Side-chain swaps in a nanobody against an archaeal Roadblock/LAMTOR2 protein

A tyrosine on a short beta strand marked the middle of this site, with helices and loops on either side. The target was an archaeal Roadblock/LAMTOR2 domain-containing protein, and the binder was a nanobody that laid its CDR3 along that strand. All structures and outcomes here were predicted by computer, and none was tested experimentally.

Target: MKPGEAIKIRGIIGAGIFDVSGRLITYSSKTLTPEQADSTAMLCGTVYNLIGSIASLYSRFCGLRMDPVRRIDIYSSDFAISLMCSSRGCAGIIYNVNEIGKEKVEELLEGMVESIE

Starting nanobody: QVQLVESGGGLVQAGGSLRLSCAASESDDSLKGMGWFRQAPGPEREFVATIFLSDGSTYYRNSVKGRFTISRDNAKNTVYLQMNNMKPEDTAVYYCAADWYFSYGDEDAAAYWGQGTQVTVSS

Predicted structure:
């Protein structure tokens, strides 16, 4: 699934593919300009790398395997940013939490990550 | 409803230049951007360049940065792709696209497509 397909689903504000350094590769959005989308990808990449490092350290200290991180969600009252990464790259979705559920967003993220070449 | 017509394609020597034009038959105020994709024999269409109609900002595929320039006419219905220092790998059918969404690198955002114009770069 590509960002342009995901954006057509009710509740999806924006969708993008970025690399682990936070460089935006492709995106579609109803509202985010390219500058805003680039900034969002940088945020997502930074958060993924930081949380991944913490998860790796925590796994070593606590004996609970927390890495690799599968999914990161940033929730507010009305909107969320969710991301998922693989060895091939990362997918991110911005959505209205009142219009689409987190399980559907996970399904979309999985489809987008699988489409990364 | 909106028709996109490309022109300016043809044969060019490596290192040469071509300028593509894409004329829209009418305006559509809901459009966010216009741009170019290309398709070489075989694989999928690949993104080349986009210009955003709100502020004129541009975005390019990395392999064409510094060689290609997208621009638009102040009359607002025509976009251009100036292709300089062309290479054999630039050989493709070039398609104009107009988008309802803010997007780059995503062909699924396009609302309208042109019929395509062949560009061939000989060595």
């Amino acid at each position: 699934m590509k960002p342009g397909e995901a954006i057509k689903i009710r509740g999806i504000i924006g969708a993008g593919i970025f690399d682990v350094s936070g460089r935006l590769i492709t995106y579609s959005s109803k509202t985010l300009t390219p500058e805003q989308a680039d900034s969002t990808a940088m945020l997502c990449g930074t958060v993924y790398n930081l949380i991944g490092s913490i998860a790796s350290l925590y796994s070593r200290f606590c004996g609970l395997r927390m890495d690799p991180v599968r999914r990161i969600d940033i929730y507010s009252s009305d909107f969320a940013i969710s991301l998922m990464c693989s060895s091939r790259g990362c997918a991110g979705i911005i959505y209205n939490v009142n219009e689409i559920g987190k399980e559907k967003v996970e399904e979309l993220l999985e489809g987008m990550v699988e489409s990364i070449e | 409803q909106v028709q996109l017509v490309e022109s300016g394609g043809g044969l060019v020597q490596a290192g040469g230049s071509l300028r593509l034009s894409c004329a829209a038959s009418e305006s559509d105020d809901s459009l966010k951007g216009m741009g170019w994709f290309r398709q070489a024999p075989g694989p999928e269409r690949e993104f080349v360049a986009t210009i955003f109609l709100s502020d004129g900002s541009t975005y390019y595929r990395n392999s064409v940065k510094g060689r290609f320039t997208i621009s638009r006419d102040n009359a607002k219905n025509t976009v251009y792709l100036q292709m300089n220092n062309m290479k054999p790998e630039d050989t493709a059918v070039y398609y104009c696209a107009a988008d309802w969404y803010f997007s780059y690198g995503d062909e699924d955002a396009a609302a309208y497509w042109g019929q395509g114009t062949q560009v061939t770069v000989s060595s």

Numbering runs sequentially along each chain, without an antibody scheme. Every swap was made in the nanobody and compared with the parent, meaning the best design up to that point.

The Tyr59Glu mutant was predicted to reduce binding. This CDR2 tyrosine had only grazed target Ile25, yet the glutamate version could not be placed reliably. Bringing a negative charge near target Asp38 may have been the problem.

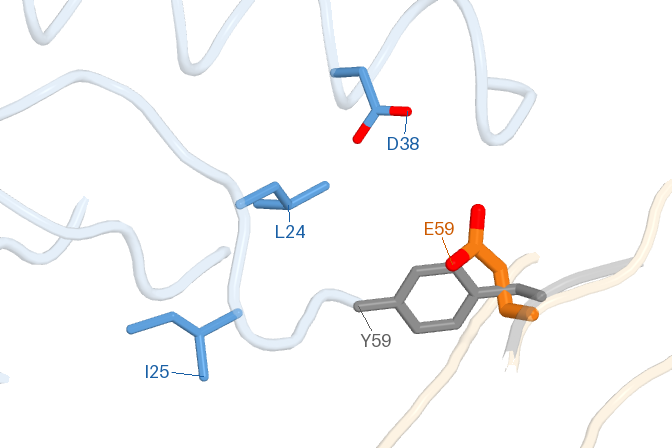
Tyr59Glu, with the old side chain in gray, the new one in orange and target Leu24, Ile25 and Asp38 in blue. Only one of the repeated predictions is pictured each time, with dashes for its possible hydrogen bonds; the text counts only contacts that most of the models share.

With Ser103Asp, computed binding came out weaker than the parent's. In CDR3, Ser103 had nestled against target Ser28, hydrogen bonding to it and to the backbone of Tyr27. The mutant had no dependable pose, suggesting that a larger, charged group could not stand in for the hydroxyl.

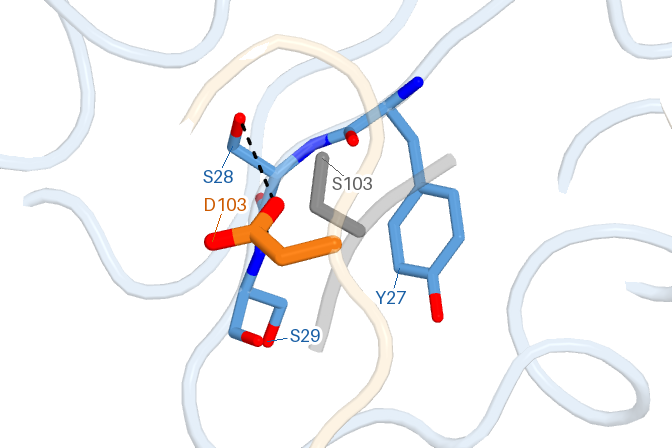
Ser103Asp beside target Tyr27, Ser28 and Ser29.

Modelled binding under Tyr104Lys was impaired. This CDR3 tyrosine had rested against target Leu24, Tyr27 and Pro34 and hydrogen bonded to Asp38, while its backbone bonded to Thr26 and Tyr27. Lysine could in principle pair with Asp38, but no convincing complex emerged. A flexible chain was probably a poor substitute for a flat ring.

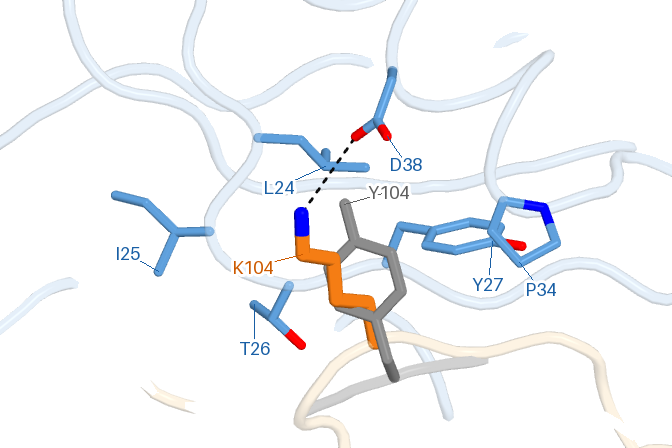
Tyr104Lys among target Leu24, Thr26, Tyr27, Pro34 and Asp38.

Ser103Leu gave a worse predicted binder, with no trustworthy pose. Leucine added bulk and could not make the serine's side-chain hydrogen bonds to target Tyr27 and Ser28.

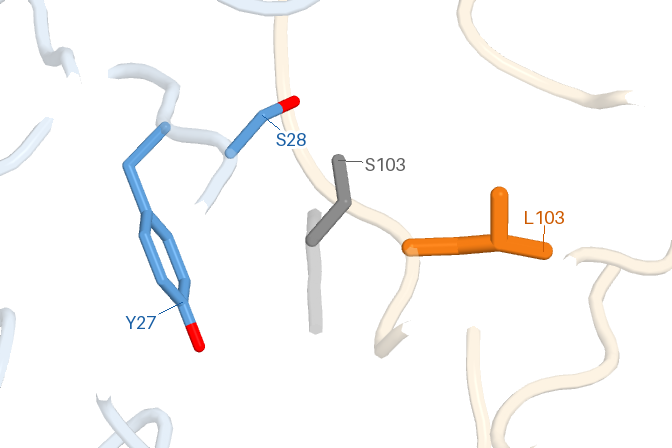
Ser103Leu laid onto the parent's pose, beside target Tyr27 and Ser28.

For Ser103Pro, the prediction was reduced binding, and the placement was again uncertain. Proline removes the hydroxyl and also constrains the backbone. Taken together, the swaps here suggested that the spot beside target Ser28 needed a small hydrogen bond donor.

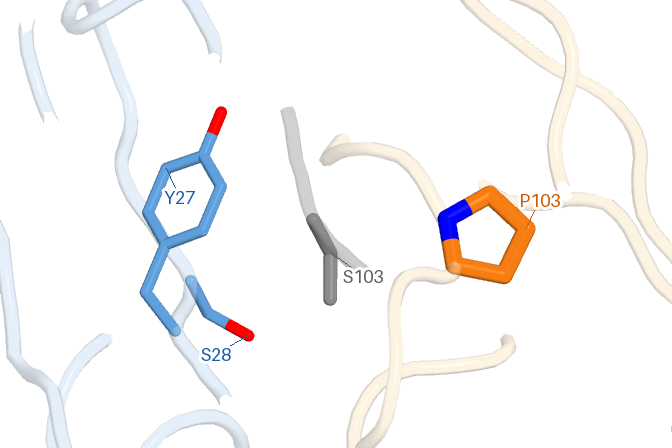
Ser103Pro overlaid on the parent's pose, next to target Tyr27 and Ser28.

With Asp108Val, predicted binding came out stronger. The CDR3 aspartate had sat against target Gly4 and Glu5, putting two negative charges close together. Valine kept those contacts and the backbone hydrogen bond to Lys8, and also reached Lys2, although the nanobody's Tyr104 lost touch with target Pro34. Relief of the repulsion was the likely benefit, and this mutant became the parent.

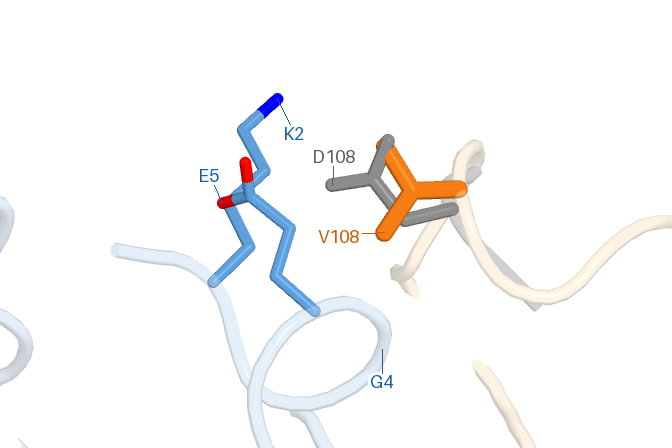
Asp108Val against target Lys2, Gly4 and Glu5.

Computed binding under Ala111Asp was severely impaired. Ala111 had no steady contact with the target, so the contacts did not explain why the mutant lacked a reliable pose. Another charge in an already acidic CDR3 may have disturbed the loop's shape.

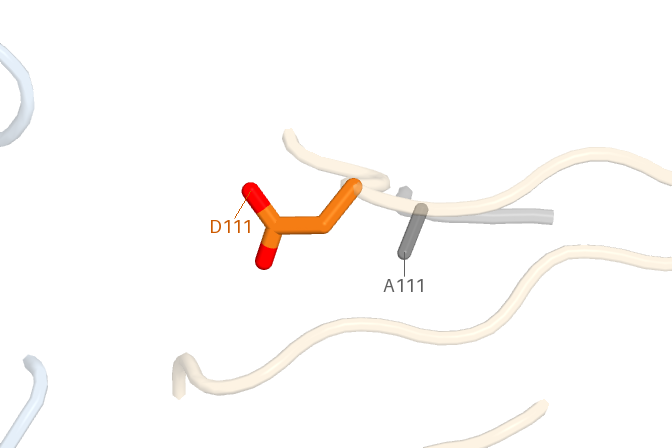
Ala111Asp, with no target residue close enough to be drawn.

Tyr104Phe made a much worse predicted binder, which could not be placed with any certainty. The tyrosine had lain against target Leu24, Thr26 and Tyr27. Phenylalanine kept the ring but lacked the hydroxyl that bonded to Asp38, though whether that loss caused the drop was unclear.

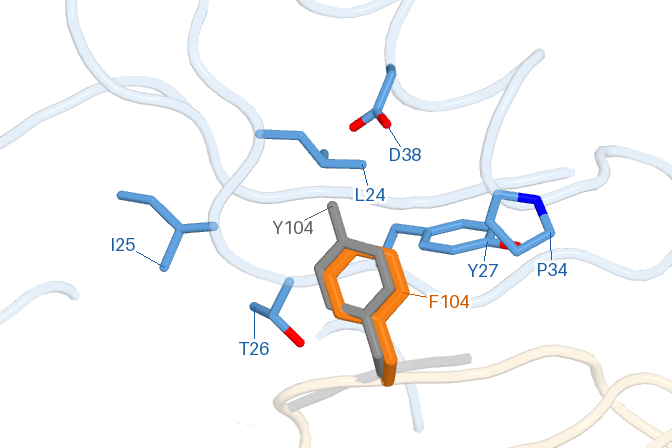
Tyr104Phe with target Leu24, Thr26, Tyr27, Pro34 and Asp38.

Val108Thr was predicted to enhance binding. Threonine, similar in shape to valine, kept the contacts with target Lys2, Gly4, Glu5 and Lys8 and added a hydrogen bond to the Gly4 backbone. The nanobody's Tyr101 also gained contact with target Lys8. A compact, neutral, polar group seemed to suit this charged end of the helix, and Thr108 was carried forward.

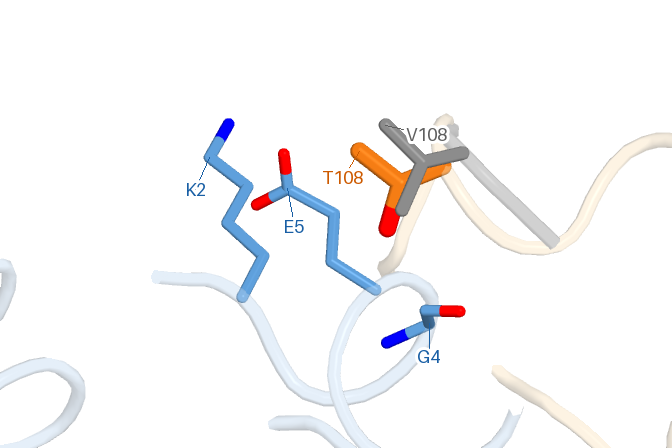
Val108Thr against target Lys2, Gly4 and Glu5.

With Tyr104Phe on the Thr108 parent, modelled binding came out stronger, and the swap was kept. The ring gave up target Asp38 and Pro34 and picked up Ile25, while the backbone bonds held. The nanobody's Tyr59 now hydrogen bonded to Asp38 and its Phe102 reached Pro34, so neighbours appeared to cover the losses. Elsewhere, its Tyr101 left target Lys8, and its framework Lys65 came near the like-charged target Arg23.

The two parents given this swap differed only at position 108, and the contacts did not explain the reversal. The Tyr104 hydroxyl was apparently dispensable in at least one background.

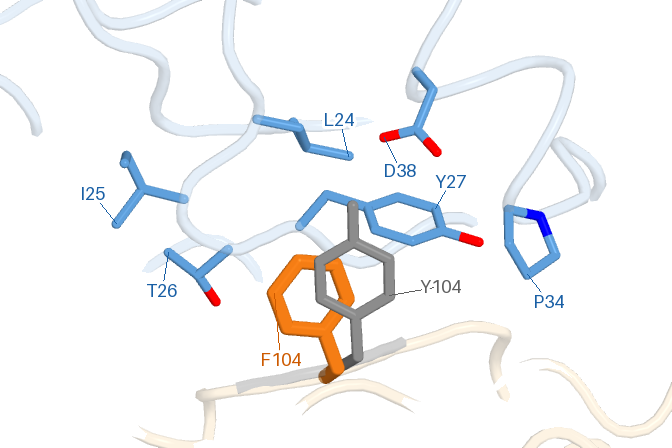
Tyr104Phe in the Thr108 background, with target Leu24, Ile25, Tyr27, Pro34 and Asp38.

Predicted binding under Phe102Val was badly impaired. This CDR3 ring had spanned target Tyr27, Thr31, Leu32, Thr33 and Pro34, with its backbone paired to that of Ser29. The mutant had no credible pose, presumably because valine was too short to cover that surface.

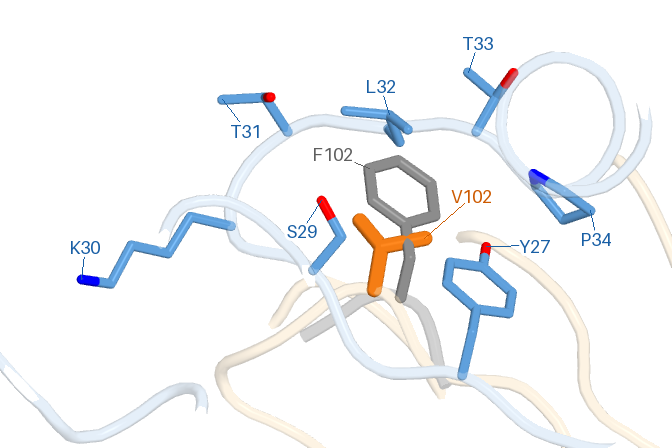
Phe102Val facing target Tyr27 and the stretch from Ser29 to Pro34.

Phe102Asn gave a worse computed binder. Asparagine held on to target Tyr27, Leu32 and the Ser29 backbone pairing, and added a hydrogen bond to the Leu32 backbone, but lost Thr31, Thr33 and Pro34. Nanobody Lys65 also moved away from target Arg23. Neither the new bond nor that relief seemed to repay the lost packing.

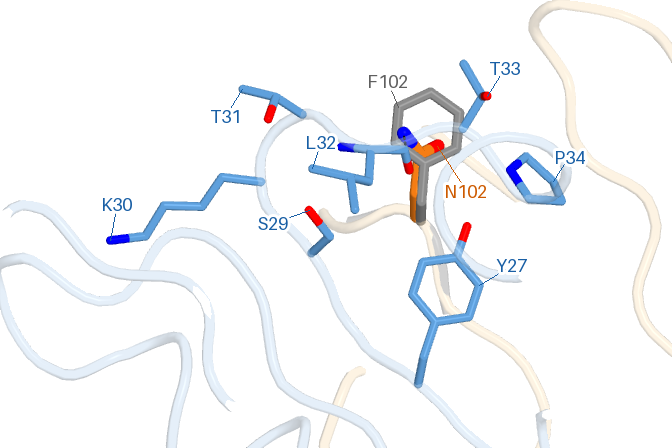
Phe102Asn near target Tyr27, Thr31, Leu32, Thr33 and Pro34.

For Tyr101Ile, the prediction was enhanced binding, making it the new parent. The CDR3 tyrosine had touched target Ile7, Ser29 and Lys30, and isoleucine retained Ile7 and Lys30. The nanobody's Thr108 also lost its contact with target Gly4 and its hydrogen bonds to the helix. These losses did not explain a gain, although a compact aliphatic side chain may have fitted better beside Ile7.

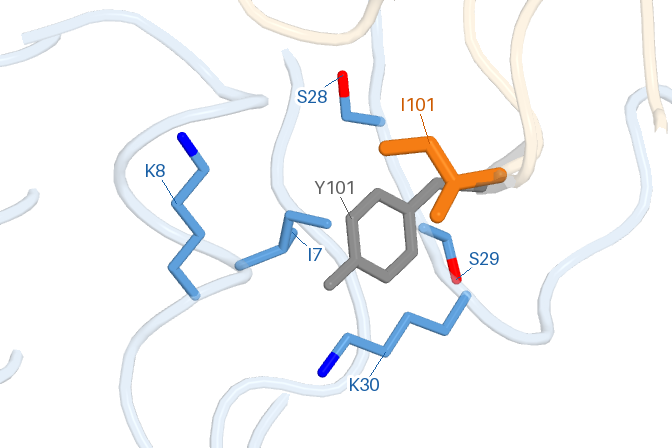
Tyr101Ile beside target Ile7, Ser29 and Lys30.

With Glu107Tyr, predicted binding came out far weaker. The CDR3 glutamate had lain against target Lys2 and formed a salt bridge with it, whereas tyrosine merely brushed the lysine. The charge pair was probably an important anchor.

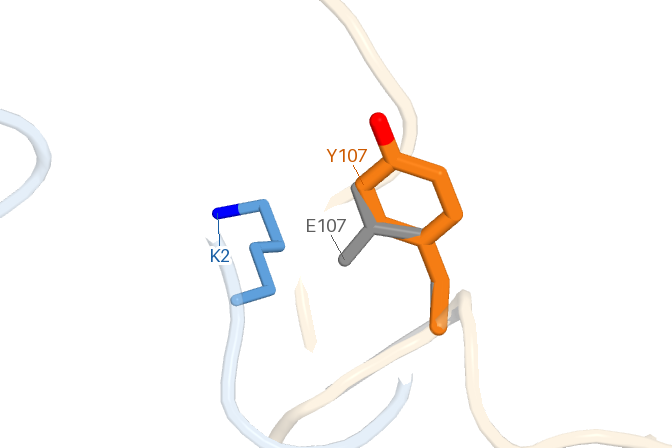
Glu107Tyr next to target Lys2.

Modelled binding under Phe102Asn, this time on the Ile101 parent, was heavily impaired. Asparagine again bonded to the backbone of target Leu32 and lost Thr31, Thr33 and Pro34. That supported the need for a ring here, though the contacts did not show why the penalty was larger.

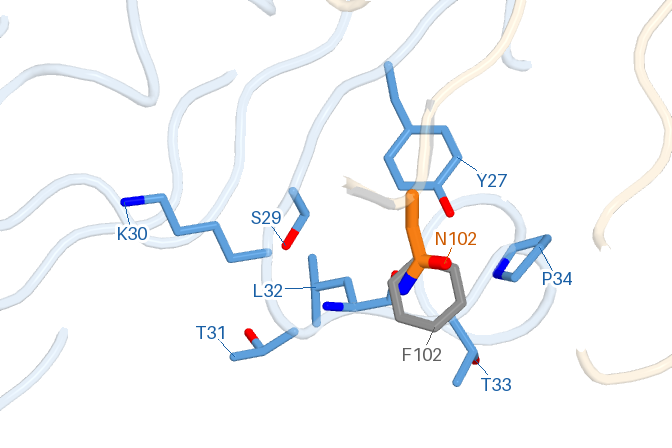
Phe102Asn in the Ile101 background, near target Tyr27, Thr31, Leu32, Thr33 and Pro34.

Thr108His made a worse predicted binder. Histidine touched target Lys2 and Glu5 just as threonine had, but the neighbouring nanobody Glu107 lost its salt bridge to Lys2. The bulkier ring may have nudged that pair apart.

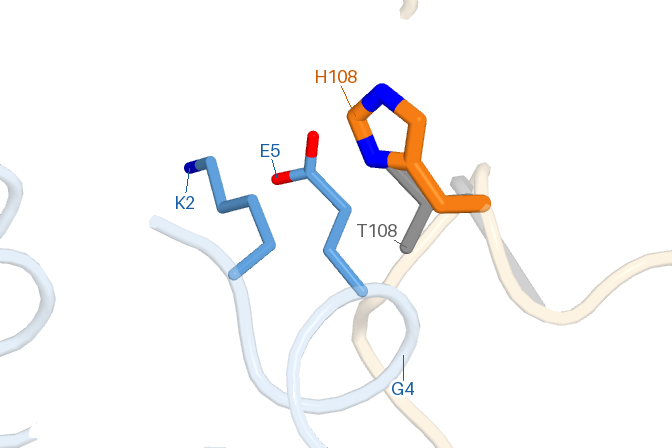
Thr108His against target Lys2, Gly4 and Glu5.

Phe52Leu was predicted to reduce binding sharply. This CDR2 ring had leaned on target Tyr27 and Pro34, and the leucine version found no reliable placement. Aromatic rings pack well against tyrosine and proline, so hydrophobicity alone was probably not enough.

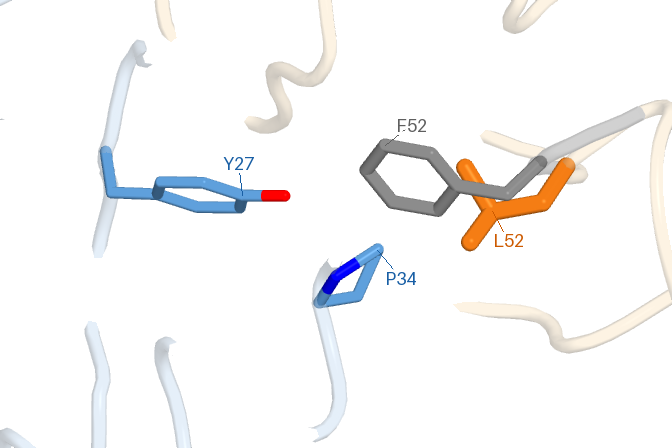
Phe52Leu facing target Tyr27 and Pro34.

The best design overall was Tyr101Ile+Tyr104Phe+Asp108Thr. Its predicted binding was far better than the starting nanobody's, and its interface was modelled with confidence.

Final nanobody: QVQLVESGGGLVQAGGSLRLSCAASESDDSLKGMGWFRQAPGPEREFVATIFLSDGSTYYRNSVKGRFTISRDNAKNTVYLQMNNMKPEDTAVYYCAADWIFSFGDETAAAYWGQGTQVTVSS

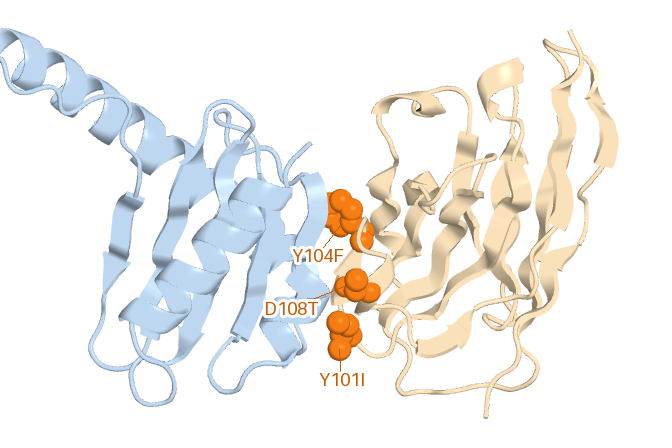
The final complex, with the target in pale blue, the nanobody in pale orange and the changed side chains as orange spheres.

The predictions favored a binder whose CDR3 backbone paired with the target strand at Tyr27 and Ser29, with aromatic rings gathered around target Tyr27. In the nanobody, that meant phenylalanine at 52 and 102 and a ring at 104, where phenylalanine beat tyrosine only in the Thr108 background. Between those CDR3 rings, position 103 needed its small serine hydroxyl. They also favored isoleucine at 101 beside target Ile7, tyrosine at 59 by target Asp38, glutamate at 107 for target Lys2, and a compact neutral residue at 108, preferably threonine, beside target Glu5.

The changes they disfavored were replacing the rings at 52, 102 or 104 with non-aromatic side chains, swapping out Ser103, putting acids at 59, 108 or 111, and making any swap that broke the salt bridge to target Lys2.